# Fitting an antibody to the loops of a palmitoyl-protein hydrolase

How does an antibody grip a surface made largely of loops? This site on a palmitoyl-protein hydrolase from Bilateria mixes flexible methionines, leucines and glycines with a few charged residues. A binder must cover greasy side chains without leaving nearby polar groups short of partners.

The target sequence: MLPVVIFLHGLGDTGHSWADALSSIRLPYVKYICPHAPRIPVTLNMKMVMPSWFDLMGLSPDAPEDENGIKKAAENIKAVIDHEVKNGIPANRIILAGFSQGGALSLYTALTCSHQLAGIVALSCWLPLHRTFPQAASNGVNKDIAILQCHGEMDPMIPVRFGALTAEKLKGVVNPSRIQFRTYPRMMHNSCPQEMMAVKDFIEKVLPRI

The starting antibody Fv: VH: QVQLQQSGAELVRPGTSVKISCKASGYPFASSAMGWVKQRPGHGLEWIGDILPYNAFFNYNEKFKGKATLTADTSSSTAYMQLSSLTSEDSAVYFCATGYGSGMYWGQGTTLTVSS VL: DIQMTQSSSSFSVSLGDRTTITCKASEDIGDHVAWFQQKPGNAPRLLISGGNTLQTGVPSRFSGSGSGKDYTLSITSLQTEDVATYYCQQLHGPSKTFGGGTKLEIK

Folding the sequences together gives this model.
């Protein structure tokens, strides 16, 4: 069975939105799964109904958070992981990855789930419910998990400082030597070739061909 | 501070198209939905649709599908609404609006007059 | 589409009175209701969001209540600056439908 990368898209995107970026770094021995977020009203955007994993009330470290929505979304992603494991994919051959809101959900899900995953790719995002950590991860099995965290220094939506605060918080949740936090000086809330190459290199290291 | 500055009044012929702009400043334009509202005398307020400028995701009120086209240019922080196949029923004041934080902010309105 | 009905198009009221404006939804919309005030020549002003959350800078004499399909905006001591048209709006579905409006006039 092929190892798996599960990629969670950002707000208002679909599972197809990252197809070009993912194809540019695609490894032929890896299966890529891009789930679709449900369409929900988003408070930050005047209750506009759009693909969103959970509600957003703000994008700062002190903003209120949709705790119930985040936990429910995490259970839905855990069900996607469970499905792959039941179909014969070892959990330690699964990377959970995402961009923006999807990256936030990837971090929360991996740190609170019962499957020992291969790694996390967290792009331009934050740790949701950060005040509940490390306790939220106390029953988790991913305290030694590899994490690649990437962020644009010019990101106007999620300031790189929020990414840096997330990286510091994660040092108290998982083995700090397993965390990479990379920033890109001219990148905004998007991607760049250097970031995509770093993601590809991470996937190759964490999901080696066997 | 949040500011929405709309383009000026338009006087146009039936059957033509018009494009109304809404230039935004003072908040993160790309991540905040921009909505559009129509107000005709005696008809109250009608929500036309909204757009998320970051990825151009949009919702339209079904009544305005085919009539209104919403776009956004994140490089200029400007949202646009194009109205097509204009009739006298399209004569109205049109507002852009955005929600940021706990507040809601409105443009000054653009008066459209469709007259033969 | 979810319809919002404001059964009265206008009221004549006296200064200092308590006034209520009603709005009925065609289906249960929970707390996904906003209330707006509009004076002639101006853009609408958000007064109440989430059914009962008063916006910054809106006087405390305004309040919102209701659930299910039936919603009210209350003004407990009418002032001259409260003479305006008031709209409800549903934010439950994507059409974000407004009510037809209720104009308050002074007796």
């Amino acid at each position: 069975m092929l190892p798996v990368v599960i990629f969670l898209h950002g707000l208002g995107d679909t599972g197809h939105s990252w197809a070009d970026a993912l194809s540019s770094i695609r490894l032929p021995y890896v299966k890529y799964i891009c789930p679709h977020a449900p369409r929900i009203p988003v408070t930050l955007n005047m209750k506009m109904v759009m693909p969103s994993w959970f509600d957003l009330m703000g994008l700062s470290p002190d903003a209120p958070e949709d705790e119930n929505g985040i936990k429910k979304a995490a259970e839905n992603i855990k069900a996607v992981i469970d499905h792959e494991v039941k179909n014969g994919i070892p959990a330690n051959r699964i990377i959970l990855a995402g961009f923006s809101q999807g990256g936030a959900l990837s971090l929360y899900t991996a740190l609170t789930c019962s499957h020992q995953l291969a790694g996390i790719v967290a792009l331009s995002c934050w740790l949701p419910l950060h005040r509940t950590f490390p306790q939220a991860a106390s029953n988790g099995v991913n305290k030694d998990i590899a994490i690649l965290q990437c962020h644009g220094e010019m990101d106007p939506m999620i300031p790189v400082r929020f990414g840096a605060l997330t990286a510091e918080k994660l040092k108290g949740v998982v083995n700090p030597s397993r965390i990479q936090f990379r920033t890109y000086p001219r990148m905004m809330h998007n991607s760049c070739p250097q970031e995509m190459m770093a993601v590809k290199d991470f996937i190759e290291k964490v999901l080696p061909r066997i | 501070q949040v500011q929405l500055q709309q383009s000026g009044a338009e006087l146009v012929r039936p059957g033509t198209s018009v494009k109304i702009s809404c230039k935004a400043s003072g908040y993160p334009f790309a991540s905040s939905a921009m909505g559009w509202v129509k107000q005709r005398p005696g008809h109250g307020l009608e929500w036309i649709g909204d757009i998320l400028p970051y990825n151009a995701f949009f919702n339209y009120n079904e009544k305005f599908k085919g009539k209104a086209t919403l776009t956004a240019d994140t490089s200029s922080s400007t949202a646009y609404m194009q109205l097509s196949s204009l009739t006298s029923e399209d004569s109205a004041v049109y507002f852009c609006a955005t929600g940021y934080g706990s507040g809601m902010y409105w443009g000054q309105g653009t008066t459209l007059t469709v007259s033969s | 589409d979810i319809q919002m009905t404001q059964s009265s198009s206008s009221f004549s009221v006296s200064l200092g009175d308590r006034t209520t404006i009603t709005c009925k939804a065609s289906e249960d919309i929970g707390d996904h209701v906003a209330w707006f005030q509009q004076k002639p020549g101006n853009a609408p002003r958000l007064l109440i969001s989430g059914g009962n959350t008063l916006q910054t800078g809106v006087p405390s004499r305004f309040s919102g209540s209701g659930s299910g399909k039936d919603y009210t905006l209350s003004i407990t001591s009418l002032q001259t600056e409260d003479v305006a048209t008031y709209y409800c709006q549903q934010l439950h579905g994507p059409s974000k439908t407004f009510g037809g409006g209720t104009k308050l006039e002074i007796k």

All structures and effects on binding here are a prediction model's presumably reasonable guesses, not measurements.

Numbering is sequential along each chain. Antibody residues are marked VH or VL, and all others are the target's. Each design is built on and compared with the template, the best design so far. Initially this is the starting Fv, which the model cannot place reliably on the target.

## The first two heavy-chain loops

What does VH A33D do in CDR-H1? The design ranks lower. Neither it nor the template docks convincingly, so contacts cannot explain the cost of adding this acid.

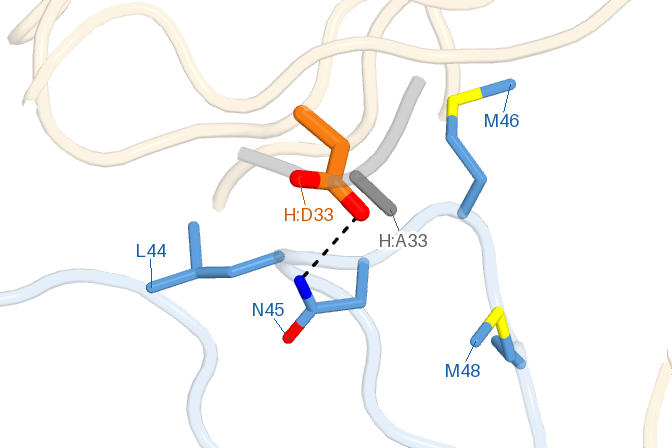
VH A33D near target L44, N45, M46 and M48, with the old side chain gray, the new one orange and target residues blue. Each close-up shows one of several predicted models, with close polar atoms joined by dashes; the text goes by what most predictions agree on, which may be fewer bonds.

How does VH S32A/N55H/F57L fare? Predicted binding is weaker. The placement stays uncertain, and the three replacements cannot be judged separately.

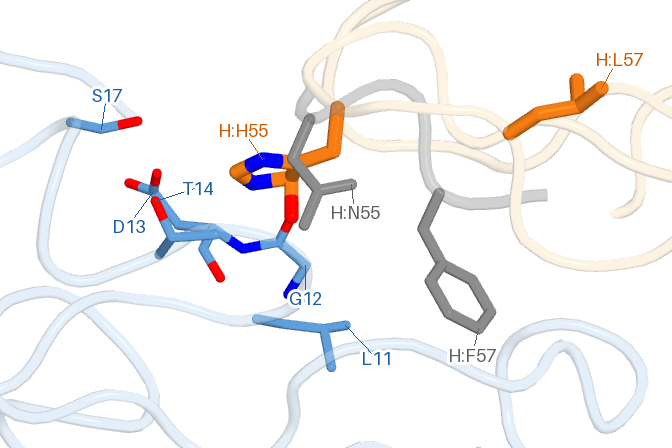
VH N55H/F57L near target L11, G12 and D13, with the old binder overlaid on the new pose.

What about VH S32H? It is predicted to improve binding greatly, and becomes the template. A defined pose appears, with VH H32 resting against L44. The imidazole ring offers a leucine more surface than serine can, which may help seat the antibody.

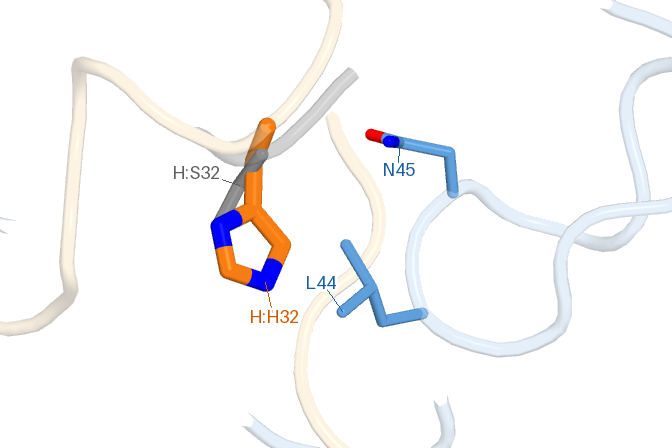
VH S32H beside target L44 and N45.

What follows from VH Y54R in CDR-H2? Computed binding goes down. The tyrosine hydrogen-bonds to the L11 backbone and lies against L11, M157 and H189. Arginine keeps that bond and the M157 contact and adds a salt bridge to D13, while VH F57 reaches R39. Packing against L11 and H189 disappears, however, suggesting that the ring is worth more here than a charge pair.

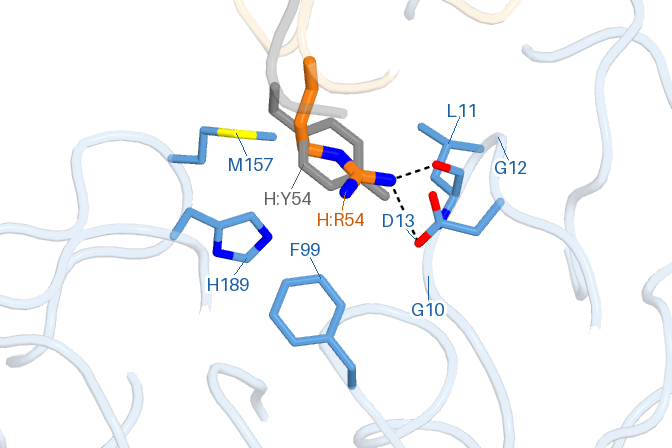
VH Y54R among target L11, D13, M157 and H189.

## The base of CDR-H3 and the glycine-rich target loop

How does the complex respond to VH T98W? It is predicted to be strongly destabilized. The threonine only grazes M46, and with tryptophan no reliable pose remains. The indole may be too bulky for the base of CDR-H3.

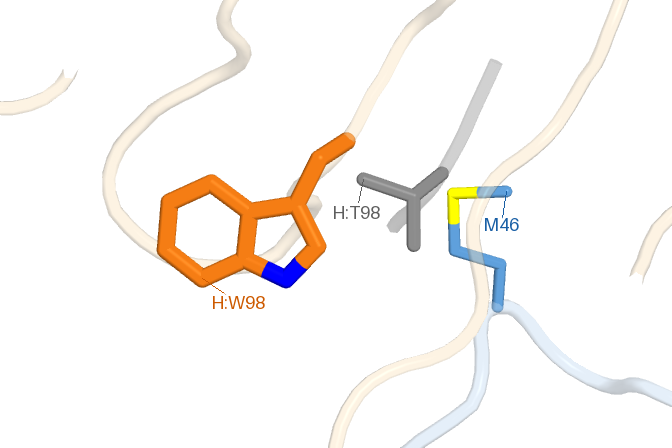
VH T98W near target M46.

And VH N55R/F57I with VL N52S? This design ranks far lower. VH R55 trades the asparagine's hydrogen bond to the L11 backbone for a salt bridge to D13. VH I57 keeps the phenylalanine's contact with G12 but loses P51, and VH L52 shifts from L11 to N45. VL position 52 makes no lasting contact either way. The shift may matter, but no single replacement can be blamed.

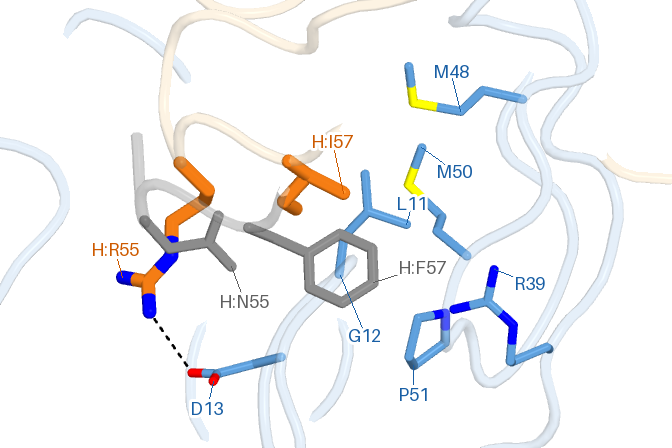
VH N55R/F57I with target L11, G12, D13 and P51.

What happens with VH N55D? Predicted binding is much weaker, and the pose becomes uncertain. Asparagine hydrogen-bonds to the L11 backbone, probably as a donor. Aspartate has the same shape but no side-chain donor, and its charge plausibly repels D13.

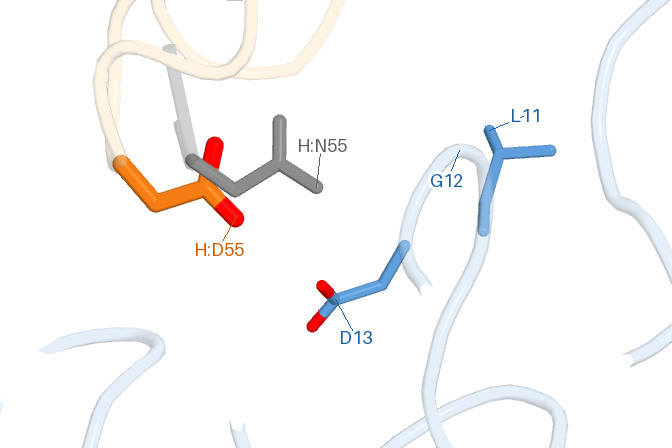
VH N55D overlaid on the template's pose, near target L11, G12 and D13.

Where does VH Y54H/G99Y with VL P94D lead? It is predicted to impair binding severely, leaving no dependable placement. VH G99 only brushes L44 and M46, as VL P94 does R39, whereas VH Y54 is closely engaged with L11, M157 and H189. Shrinking that ring could be costly, though crowding or the added charge could also contribute.

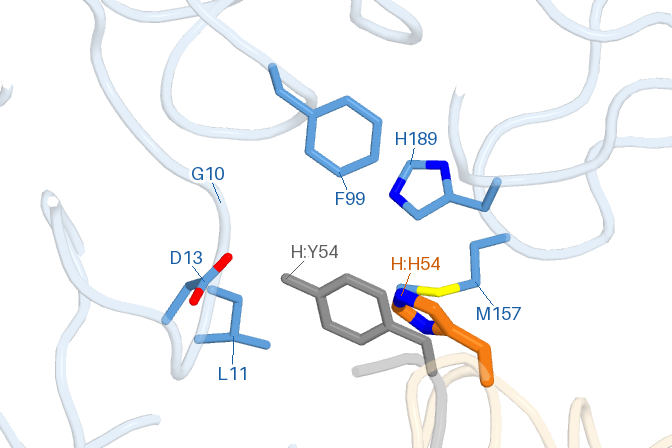
VH Y54H overlaid on the template's pose, among target L11, M157 and H189.

## CDR-L3 and its heavy-chain partners

What does VL H92Y do? Computed binding falls sharply. The histidine lightly touches R39 and V49, and with tyrosine the model no longer settles on a pose. Such faint contacts do not explain the loss.

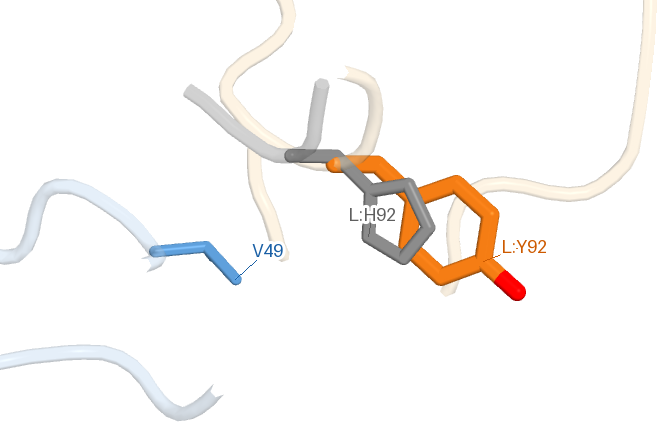
VL H92Y overlaid on the template's pose, beside target V49.

How about VH S31N/A33S with VL P94A? The design ranks far lower and has no trustworthy pose. In the template, VH S31 and VH A33 both hydrogen-bond to N45 through their backbones, and the serine also meets M157. New side chains could disturb that geometry, or removing the proline could loosen CDR-L3.

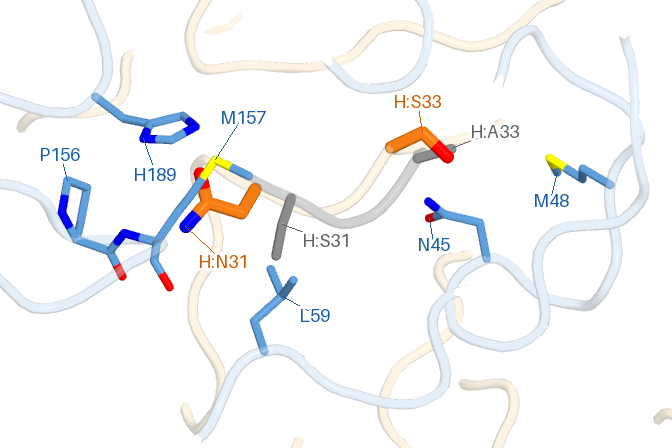
VH S31N/A33S overlaid on the template's pose, near target N45 and M157.

What comes of VH S31F/F57V with VL H92K? Predicted binding is about the same, and the template stays. VH F31 covers P156 as well as M157 but lacks the bond to N45. VH V57 meets M50 instead of G12 and P51, while VL K92 skims P41 and V49. VH L52 moves from L11 to M48, and new hydrogen bonds join VH Y54 to the H189 backbone and VH N59 to R39. Gains and losses appear to cancel.

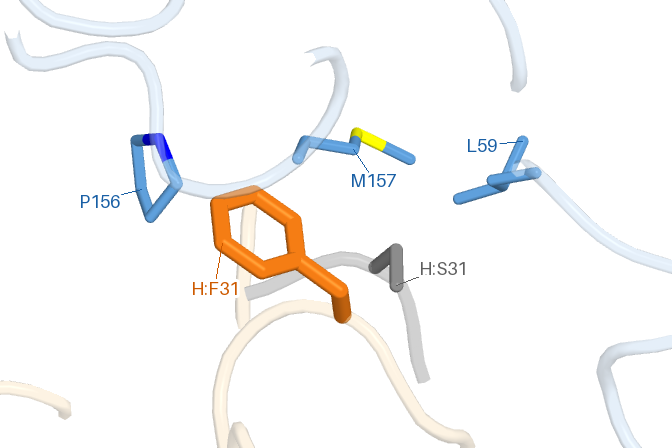
VH S31F near target L59, P156 and M157.

What is the effect of VH G99P/G101Y with VL H92Y? The combination is predicted to stabilize the complex and becomes the template. VH P99 nestles against N45, M46 and M48, where glycine made only glancing contact. VH Y101 turns an idle position into one that packs against L44 and M57 and pairs backbones with L44 and M46. VL Y92 lies on V49, its backbone hydrogen-bonded to R39. VH H32 also gains a bond to the L44 backbone, and VL S49 reaches M46.

Replacing two glycines probably stiffens CDR-H3 while covering nonpolar surface. Since VL H92Y alone ranks far lower, its effect seems to depend on its companions.

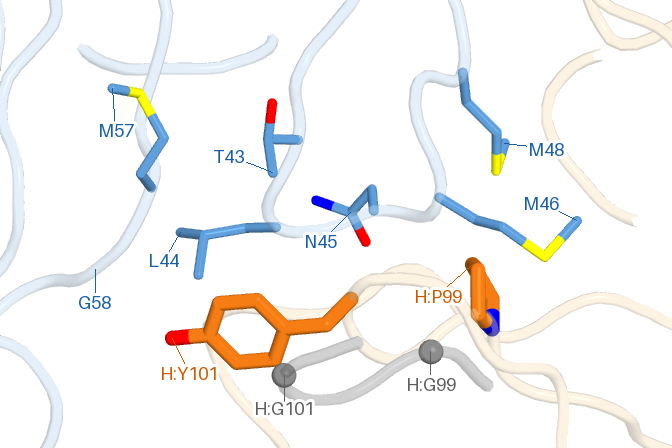
VH G99P/G101Y with target L44, N45, M46, M48 and M57.

What does VL Y92T change? Predicted binding becomes far weaker. Threonine hardly reaches V49, and the bond to R39 goes. Neighboring VL L91 also loses its packing on M48 and its backbone pairing with V49. In this template, the ring apparently holds CDR-L3 against the target strand.

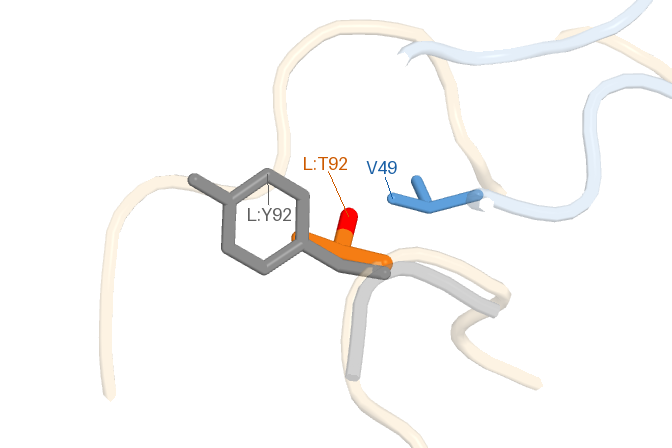
VL Y92T beside target V49.

## CDR-H2 and the region around D13

How does VH F57I fare by itself? Computed binding goes up, and this design becomes the template. Isoleucine keeps G12 and exchanges P51 for D13. VH W47 gains contact with M48, while VH A33 loses M48 and VL S49 loses M46. A compact, branched side chain may suit this loop in the present template, although the same replacement belongs to an earlier, much lower-ranking combination.

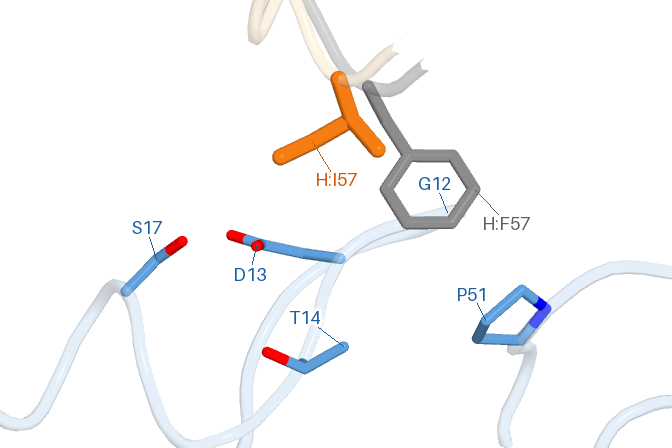
VH F57I near target G12, D13 and P51.

What about VH L52I? It is predicted to impair binding. Leucine sits snugly on L11, whereas its isomer only grazes L11, G12 and M50, and VH S31 loses its backbone bond to N45. With hydrophobicity nearly unchanged, the position of the branch is the likely cause.

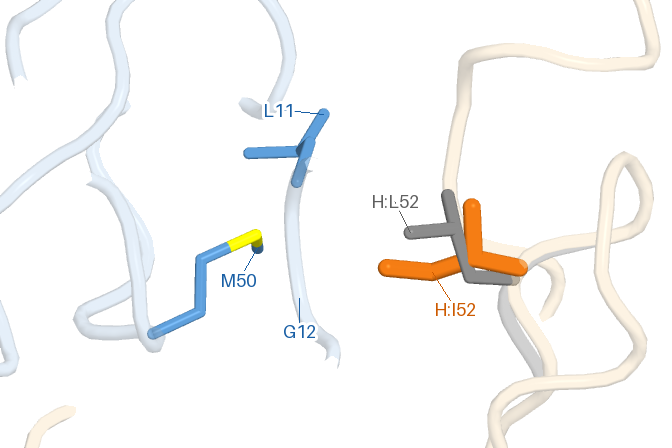
VH L52I among target L11, G12 and M50.

What results from VH N55D with VL A34Y/L91R? The design ranks far lower, with no credible pose. It includes the aspartate that is unfavorable alone, enlarges an alanine bordering M46, and puts a charge where leucine packs against M48. Any of these could contribute.

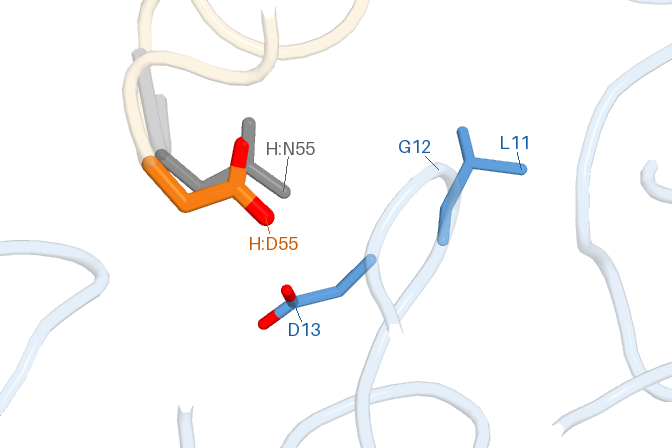
VH N55D overlaid on the template's pose, near target L11, G12 and D13.

And VH A33I/N55R/G103H? Predicted binding is stronger, and all three replacements are kept. VH I33 retains the backbone bond to N45 and adds packing against N45 and M50. VH R55 gives up the L11 bond, forms a salt bridge with D13 and lies along W18 and F99. VH H103, like the glycine, only brushes M46, and VH W47 loses M48. The arginine lacked these aromatic contacts in its earlier combination, so they may matter, but its own contribution is never isolated.

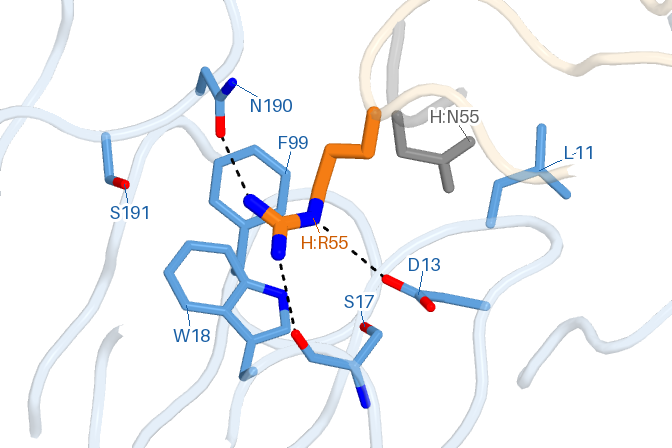
VH N55R with target L11, D13, W18 and F99.

## The whole interface

The best design overall carries VH S32H/A33I/N55R/F57I/G99P/G101Y/G103H and VL H92Y. It ranks far above the start, and its interface is modelled with confidence.

Its sequence: VH: QVQLQQSGAELVRPGTSVKISCKASGYPFASHIMGWVKQRPGHGLEWIGDILPYRAIFNYNEKFKGKATLTADTSSSTAYMQLSSLTSEDSAVYFCATPYYSHMYWGQGTTLTVSS VL: DIQMTQSSSSFSVSLGDRTTITCKASEDIGDHVAWFQQKPGNAPRLLISGGNTLQTGVPSRFSGSGSGKDYTLSITSLQTEDVATYYCQQLYGPSKTFGGGTKLEIK

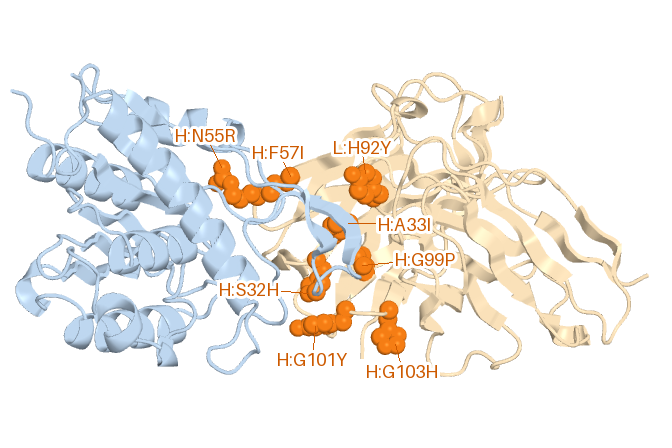
The final complex, with the target pale blue, the binder pale orange and side chains that differ from the start as orange spheres.

What does this target want from a binder? The predictions favor close packing and backbone hydrogen bonds along the stretch from L44 to M50. Histidine at VH 32 has the clearest individual support. VH I33, VH P99 and VH Y101 add nonpolar cover, though each is supported only in combination. VL L91 and a ring at VL 92 hold M48 and V49, but that tyrosine is favored only once CDR-H3 is reshaped.

Around L11, the predictions favor leucine at VH 52, tyrosine at VH 54 reaching M157 and H189, and isoleucine at VH 57. Arginine at VH 55 fits the best design, where it meets both D13 and aromatic neighbors. They disfavor an acid at VH 55, tryptophan at VH 98, β-branching at VH 52, and trading the VH Y54 ring for a salt bridge.